Substitutions in a minibinder against TsaE

A phenylalanine on a target helix is the landmark of this site, and two helices of the binder lean on it. The target is the tRNA threonylcarbamoyladenosine biosynthesis protein TsaE from Aeriscardovia sp., possibly shown as a single domain. The binder is a 66-residue minibinder.

Target sequence: MAEEVKVKTCGVRETKKLGAILAPFLSPGDLLILRGPLGAGKTTFTQGLGEGLEAERPIISPTFTLAREVKVKFKGGREGLLIHVDAWRLKAQGGDIFEEFEALGIEDDFEGNSALVVAEWGDGVAEALSDRILYVDFARDPEKESERLISFTPKGFRALGDFKKKAEEVFGNSVD
Starting design: SISDEDLLLLIVVFKAFPGPSRRAFKAFERLLEELNEEQREIVRRAFPDEFEERMEEFRAERRARQ

The predicted pose of the binder on its target:
Amino acid sequence: MAEEVKVKTCGVRETKKLGAILAPFLSPGDLLILRGPLGAGKTTFTQGLGEGLEAERPIISPTFTLAREVKVKFKGGREGLLIHVDAWRLKAQGGDIFEEFEALGIEDDFEGNSALVVAEWGDGVAEALSDRILYVDFARDPEKESERLISFTPKGFRALGDFKKKAEEVFGNSVD
Amino acid sequence: SISDEDLLLLIVVFKAFPGPSRRAFKAFERLLEELNEEQREIVRRAFPDEFEERMEEFRAERRARQ
């Protein structure tokens, strides 16, 4: 059975819009795992999620932290957090693990709201940690520089039918 | 041992989600035994002393469902 939804986007604006379209279908306790090469649109998409969740601040790439929490509003106006996790520095730099985890604020708890976690990796351990995962895969087209193919694959997650219908209203035949 | 990246996601998930899922609980128990000394210290600092109490409550709840 095909539970996957695929969307072609062209440029930053469309990739951000797609994130905003998905946002109302997300709930606290969801784990999103974003996969794809550097520059494939993962952070742009997450910025769109933030916009769709009415984030108090724009989503920006962490400069000196591995995780960043932002206050958001889920469906029905319920307040919560989007926690954006990006371990690129740990993977790419081979830096001092204690320094990186201290920058995270490892001893601090997140603010006391329920959260959505969006991680720009972690598929190797995600299924061990969560029963409710949405995989989002980003691929480039080598012949169409601005085009992205973004695939949504639920794992214990909710059915994507309503999301797909909403995406079709905006992207038409670019949705499969 | 687990990678530092995977340890990061584990810590974030356990801090962000109220009450771990059955799967996450089992995975976390298993992963704790695979930590090296440095990673074990990170986990100890990340989670307060009541972590063991929460884990035991979860185990007891699981047993009661059988």

The landmark is the target's Phe101. In the starting design, the binder's Leu7, Leu8 and Ile11 (helix 1) and Ile42 (helix 3) touch it. Leu8 also reaches the target's Leu66 and Val85, while Phe17, in the loop after helix 1, meets the target's Gly29, Leu31 and Val117. The target also offers acidic residues here, among them Glu102, Asp108 and Asp131.

All structures and binding effects below are computed; they are plausible, but nothing has been measured. Each round starts from the best design so far.

Round 1. The substitution is Asp6Trp, on helix 1. Asp6 touches the target's Val125. Binding strength for the Asp6Trp variant is predicted to be about level with the best design so far, which stays in place. Trp6 reaches the target's Trp121, Ala128 and Leu129 instead, but the binder's Leu7 loses Phe101 and its Ala27 loses Ala128. The new aromatic contacts may simply be offset by those losses.

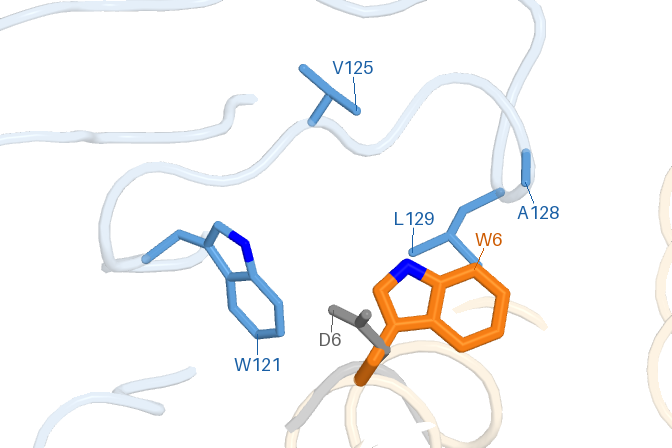
Asp6Trp near the target's Trp121, Val125, Ala128 and Leu129, with the old side chain in gray, the new one in orange and the target's residues in blue. In every panel, a dashed line is a polar contact in that particular model; the description keeps to bonds found in a majority of the models.

Round 2. Three substitutions come together: Lys15Arg/Ala24Thr/Glu50Arg. Lys15, on helix 1, touches the target's Phe110; Ala24, on helix 2, only grazes Ala128; Glu50, on helix 4, has no steady contact. The predicted affinity class for Lys15Arg/Ala24Thr/Glu50Arg is improved, and all three are carried forward. Arg15 now forms a salt bridge with the target's Asp108 and a hydrogen bond to the backbone of Ile106. Arg50 also pairs with Asp108, and Thr24 meets Ser130 and Asp131. Positive charge beside an acidic residue probably helps, though the shares of the three cannot be separated.

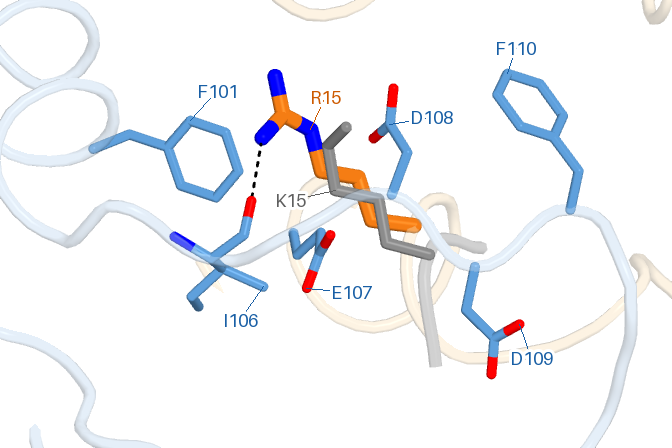
Lys15Arg near the target's Phe101, Ile106, Asp108 and Phe110.

Round 3. The substitutions are Leu8Phe/Leu9His/Ala46Ile. Leu8 touches the target's Leu66 and Val85; Leu9, also on helix 1, touches Ala119, Gly122, Val125 and Leu129; Ala46, on helix 3, touches Phe98 and Phe101. Carrying Leu8Phe/Leu9His/Ala46Ile, the binder is predicted to interact with the target more weakly than the best design so far, which is kept. Phe8 spreads over more of the target, adding Ala87, Leu90, Ile97 and Phe101, and Ile46 keeps the contacts of Ala46. His9 loses Ala119 and Leu129, so a polar ring among nonpolar residues may be part of the cost, but the trio hides which change matters.

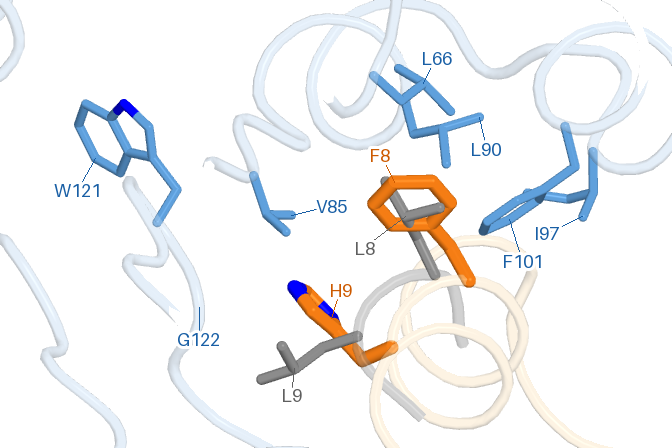
Leu8Phe and Leu9His near the target's Leu66, Val85, Phe101 and Gly122.

Round 4. Ala46Phe is tried alone. Ala46 touches the target's Phe98 and Phe101. The model suggests that Ala46Phe makes the binder neither tighter nor looser than the best design so far, and it is not carried forward. Phe46 keeps both contacts and adds Glu102, while the binder's Leu9 loses Ala119 and its Leu10 loses Leu129. The larger ring probably gains about as much as these shifts cost.

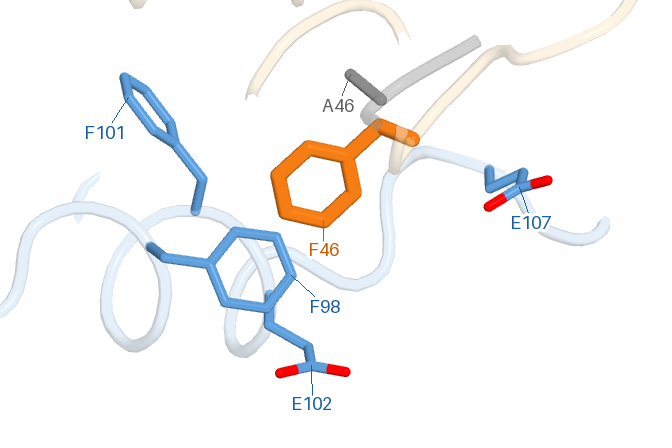
Ala46Phe near the target's Phe98, Phe101 and Glu102.

Round 5. The substitutions are Phe17Ile/Ile42Leu/Ala46Phe. Phe17 touches the target's Gly29, Leu31 and Val117; Ile42 touches Ile97 and Phe98; Ala46 touches Phe98 and Phe101. As far as binding the target goes, Phe17Ile/Ile42Leu/Ala46Phe is predicted to be detrimental, so the best design so far stands. Ile17 keeps the same three neighbors, and Leu42 trades Ile97 for Phe101. Since Ala46Phe alone was neutral, suspicion falls on the other two; Ile17 may fill less space than the aromatic ring did, but that is not isolated.

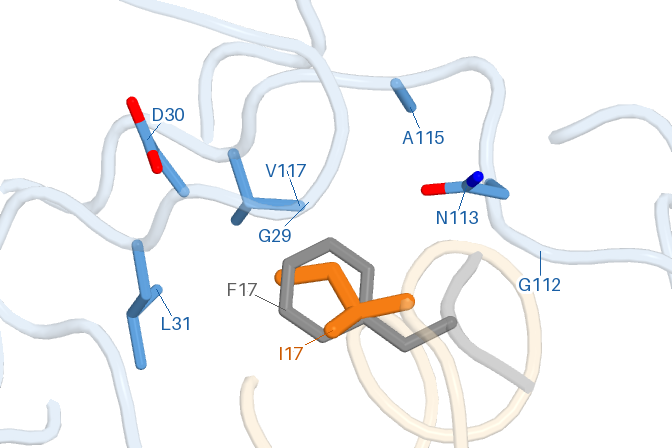
Phe17Ile near the target's Gly29, Leu31 and Val117.

Round 6. Three helix 1 substitutions are combined: Leu9Tyr/Ile11Leu/Val13Tyr. Leu9 touches the target's Ala119, Gly122, Val125 and Leu129, Ile11 touches Phe101, and Val13 touches Leu129. Binding strength for the Leu9Tyr/Ile11Leu/Val13Tyr variant is predicted to be lower than for the best design so far, which is retained. Tyr9 gains Val85 and Ala126 but loses Gly122, while Leu11 and Tyr13 keep the old contacts. Bulkier, more polar side chains may fit less well here, though no single change can be blamed.

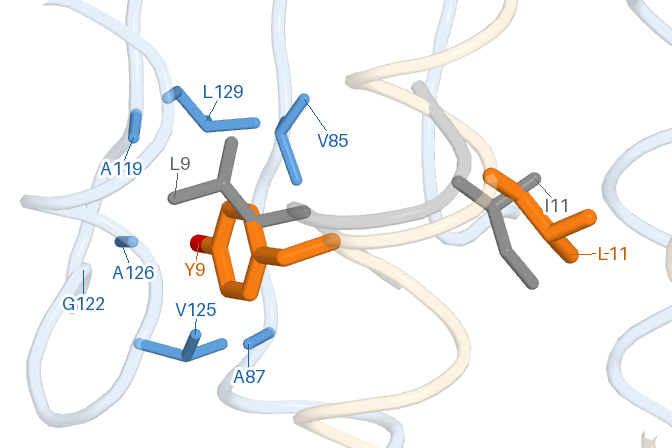
Leu9Tyr and Ile11Leu near the target's Val85, Ala119, Gly122, Val125 and Leu129.

Round 7. Ile42Val is a small trim on helix 3. Ile42 touches the target's Ile97 and Phe98. The predicted affinity class for Ile42Val is unaltered, and the best design so far keeps its isoleucine. Val42 only grazes the same two residues. Losing a little nonpolar surface seems tolerable at this spot.

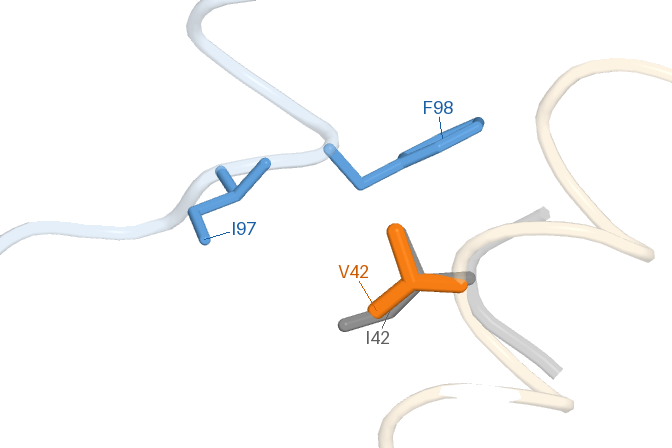
Ile42Val near the target's Ile97 and Phe98.

Round 8. The substitutions are Glu5Asp/Phe17Asn/Arg45Tyr. Glu5, on helix 1, touches the target's Ala87 and forms a salt bridge with Lys91; Phe17 touches Gly29, Leu31 and Val117; Arg45, on helix 3, touches Phe98. Carrying Glu5Asp/Phe17Asn/Arg45Tyr, the binder is predicted to hold the target less strongly than the best design so far, which remains. Asp5 keeps the salt bridge, and Tyr45 adds a hydrogen bond to Glu102. Asn17 is left with only light contacts, so replacing a large nonpolar ring with a small polar group is a likely contributor, though not a proven one.

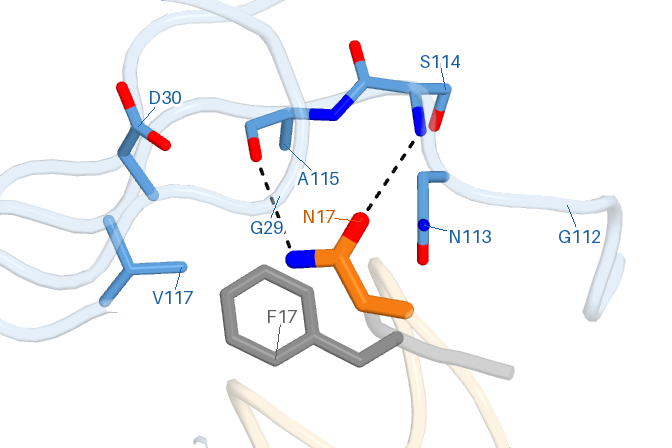
Phe17Asn near the target's Gly29, Asn113, Ala115 and Val117.

Round 9. Leu8Glu is tried alone. Leu8 touches the target's Leu66 and Val85. Leu8Glu likely makes a much looser binder than the best design so far, by prediction, and it is dropped. The modelling gives no dependable bound arrangement, so new contacts cannot be read. A negative charge placed against nonpolar residues is the probable problem.

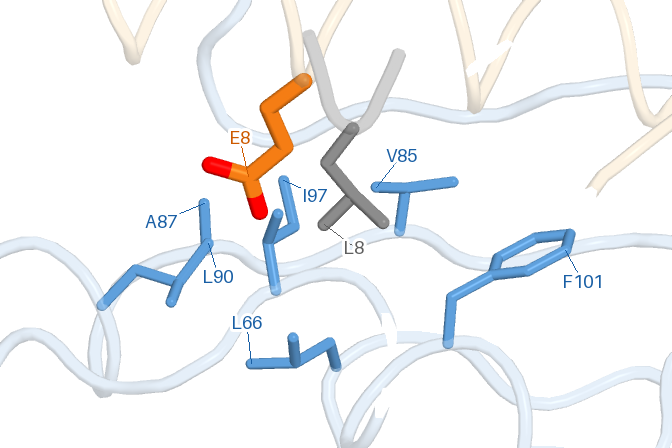
Leu8Glu, laid onto the earlier design's pose, near the target's Leu66, Val85 and Phe101.

Round 10. The substitutions are Leu10Ile/Ala16Leu/Phe17Trp. Leu10, on helix 1, touches the target's Leu129; Ala16, near the end of that helix, grazes Ile83, Gly112, Ala115 and Val117; Phe17 touches Gly29, Leu31 and Val117. For binding the target, Leu10Ile/Ala16Leu/Phe17Trp is predicted to be detrimental, and the best design so far is unchanged. Ile10 keeps Leu129 and Leu16 settles on Ile83, Phe110 and Ala115, but Trp17 has no steady contact. The larger ring may not fit where phenylalanine did, perhaps because Leu16 now sits beside it.

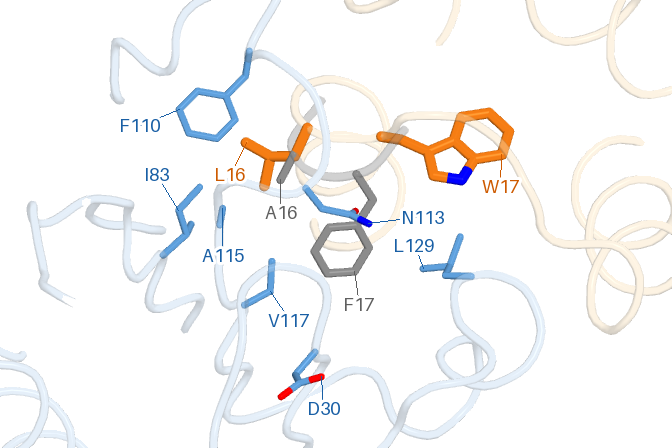
Ala16Leu and Phe17Trp near the target's Ile83, Phe110, Ala115 and Val117.

Round 11. Leu8Lys puts a positive charge where Leu8 touches the target's Leu66 and Val85. Binding strength for the Leu8Lys variant is predicted to be lower than for the best design so far, which holds its place. Lys8 keeps both neighbors, adds Leu90, and forms hydrogen bonds to the backbone of Thr65, Leu66 and Asp86. Those bonds apparently do not repay the cost of bringing a charge into nonpolar surroundings.

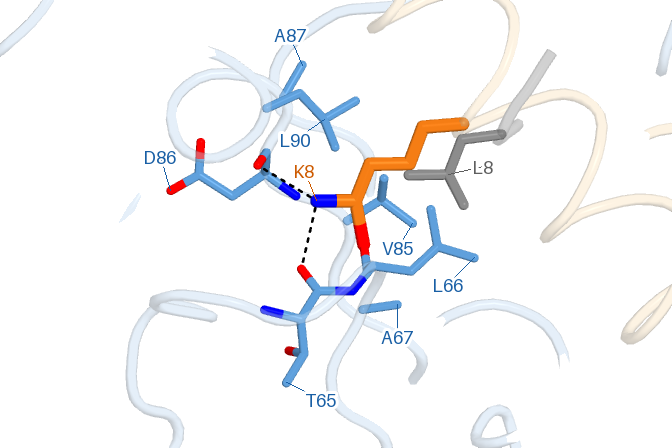
Leu8Lys near the target's Thr65, Leu66, Val85, Asp86 and Leu90.

Round 12. Asp6Lys reverses the charge at a position that touches the target's Val125. The predicted affinity class for Asp6Lys is compromised, so Asp6 stays in the best design so far. Lys6 still touches Val125, while the binder's Leu9 loses Gly122 and its Arg50 loses Asp108. These contacts do not clearly explain the drop.

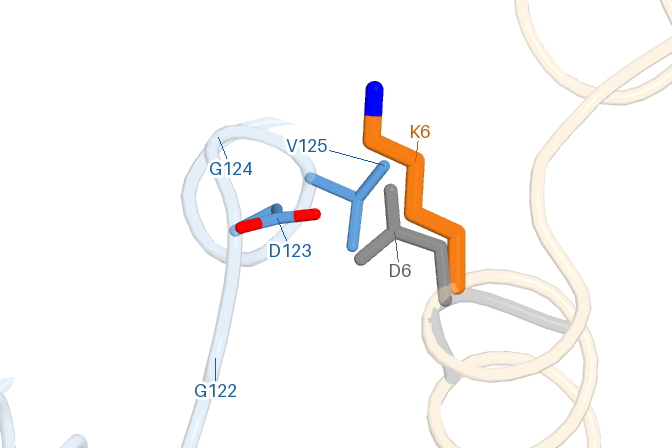
Asp6Lys near the target's Gly122, Asp123 and Val125.

Round 13. Phe14Leu changes a helix 1 residue with no steady contact to the target. Carrying Phe14Leu, the binder is predicted to form a stronger interaction than the best design so far, and the substitution is carried forward. Leu14 does not touch the target either, and the binder's Arg50 loses its salt bridge with Asp108. The contacts therefore do not explain the gain; better packing within the binder is one possibility.

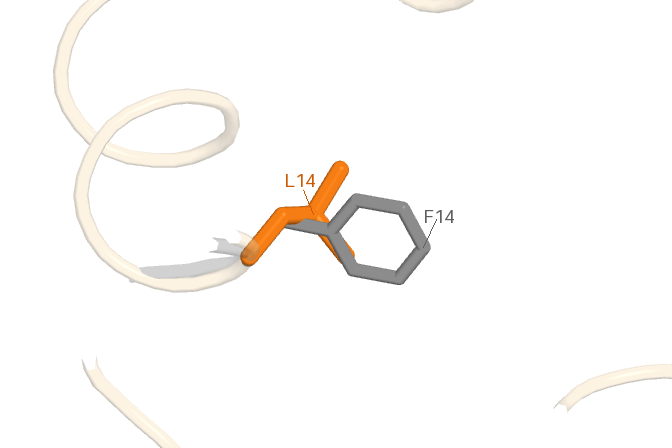
Phe14Leu, with no target residue close enough to be drawn.

Round 14. The substitutions are Asp6Glu/Leu8Trp/Ile42Phe. Asp6 touches the target's Val125; Leu8 touches Leu66, Val85 and Ile97; Ile42 touches Ile97 and Phe98. The prediction is that Asp6Glu/Leu8Trp/Ile42Phe makes a far looser binder than the best design so far, which is kept. Glu6 holds Val125 and Phe42 adds Phe101. Trp8 reaches Leu90, Glu100, Phe101 and Leu104 but loses Val85. It may be too large for the place leucine fills, although the three changes are not separated.

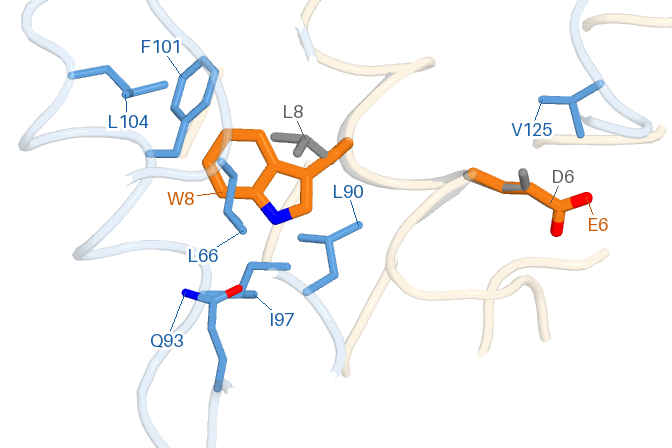
Leu8Trp and Asp6Glu near the target's Leu66, Leu90, Phe101, Leu104 and Val125.

Round 15. Thr24Val swaps a hydroxyl for a methyl on helix 2. Thr24 touches the target's Ser130 and Asp131. As far as binding goes, Thr24Val is predicted to be detrimental, and the best design so far retains threonine. Val24 keeps Asp131 but loses Ser130. The two side chains are close in size, so the lost polarity is the likely reason.

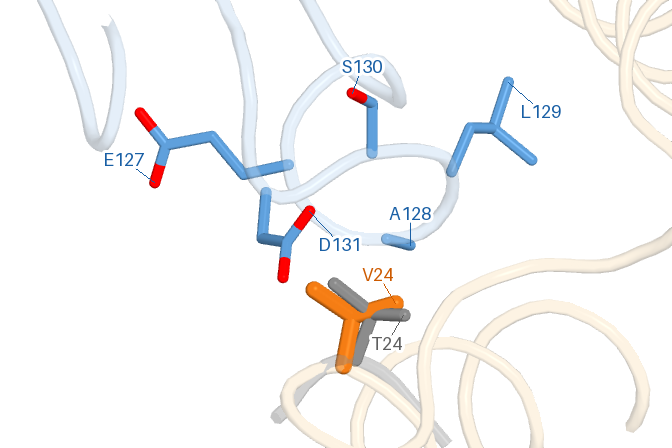
Thr24Val near the target's Ser130 and Asp131.

Round 16. The substitutions are Leu7Ile/Arg45Glu/Ala46Phe. Leu7 touches the target's Ile97, Arg45 touches Phe98, and Ala46 touches Phe101. Binding strength for the Leu7Ile/Arg45Glu/Ala46Phe variant is predicted to be higher than for the best design so far, and all three are carried forward. Ile7 moves to Phe101, Phe46 stays on it, and Glu45 has no steady contact. More nonpolar contact around Phe101 may help, but the trio does not show which change matters; Ala46Phe alone was neutral in an earlier background.

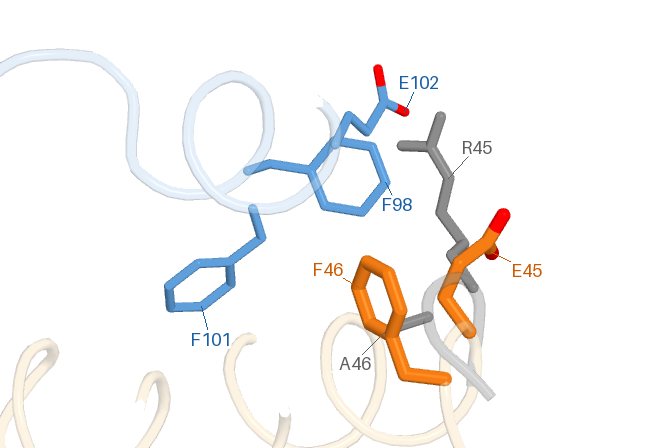
Arg45Glu and Ala46Phe near the target's Phe98, Phe101 and Glu102.

The design from this last round is the best overall, predicted to bind far better than the starting design.

Final design: SISDEDILLLIVVLRAFPGPSRRTFKAFERLLEELNEEQREIVREFFPDRFEERMEEFRAERRARQ

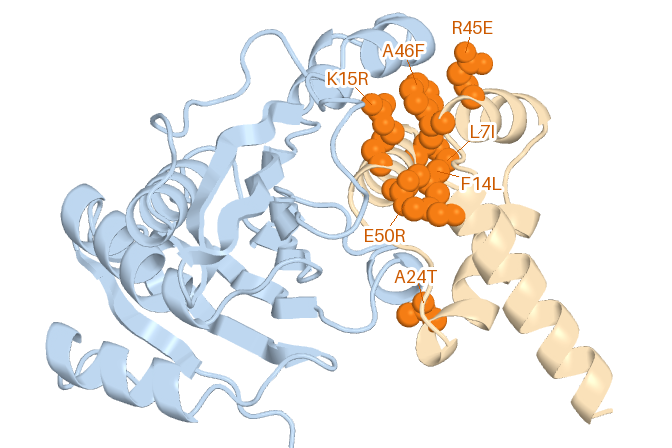
The whole final complex, with the target in pale blue, the binder in pale orange and the side chains that differ from the start as orange spheres.

What this target wants from a binder, as far as the predictions go, is a nonpolar helix 1 with a few well-placed polar contacts around it. Position 8 carries the most weight. Leucine is favored there against the target's Leu66 and Val85; glutamate and lysine each fail alone, and phenylalanine and tryptophan appear only in losing combinations. Leucine at 9 and phenylalanine at 17 are also the safer choices, since every replacement tried belongs to a losing set, though none was tested alone. Around Phe101, nonpolar side chains at 7, 11, 42 and 46 suit the site, and 42 tolerates a trim to valine.

At the polar positions, arginine at 15 is favored for reaching Asp108 and the backbone of Ile106, though it arrived with two other changes. Threonine at 24 is better supported, because valine alone does worse. Arg50 looks less essential: its contacts with Asp108 are absent from the final design. Position 6 accepts tryptophan but not lysine. Position 14 favors leucine without touching the target, a reminder that contacts do not account for everything. Above all, the predictions favor keeping charge away from position 8 and not assuming that a larger side chain, or more contacts, means tighter binding.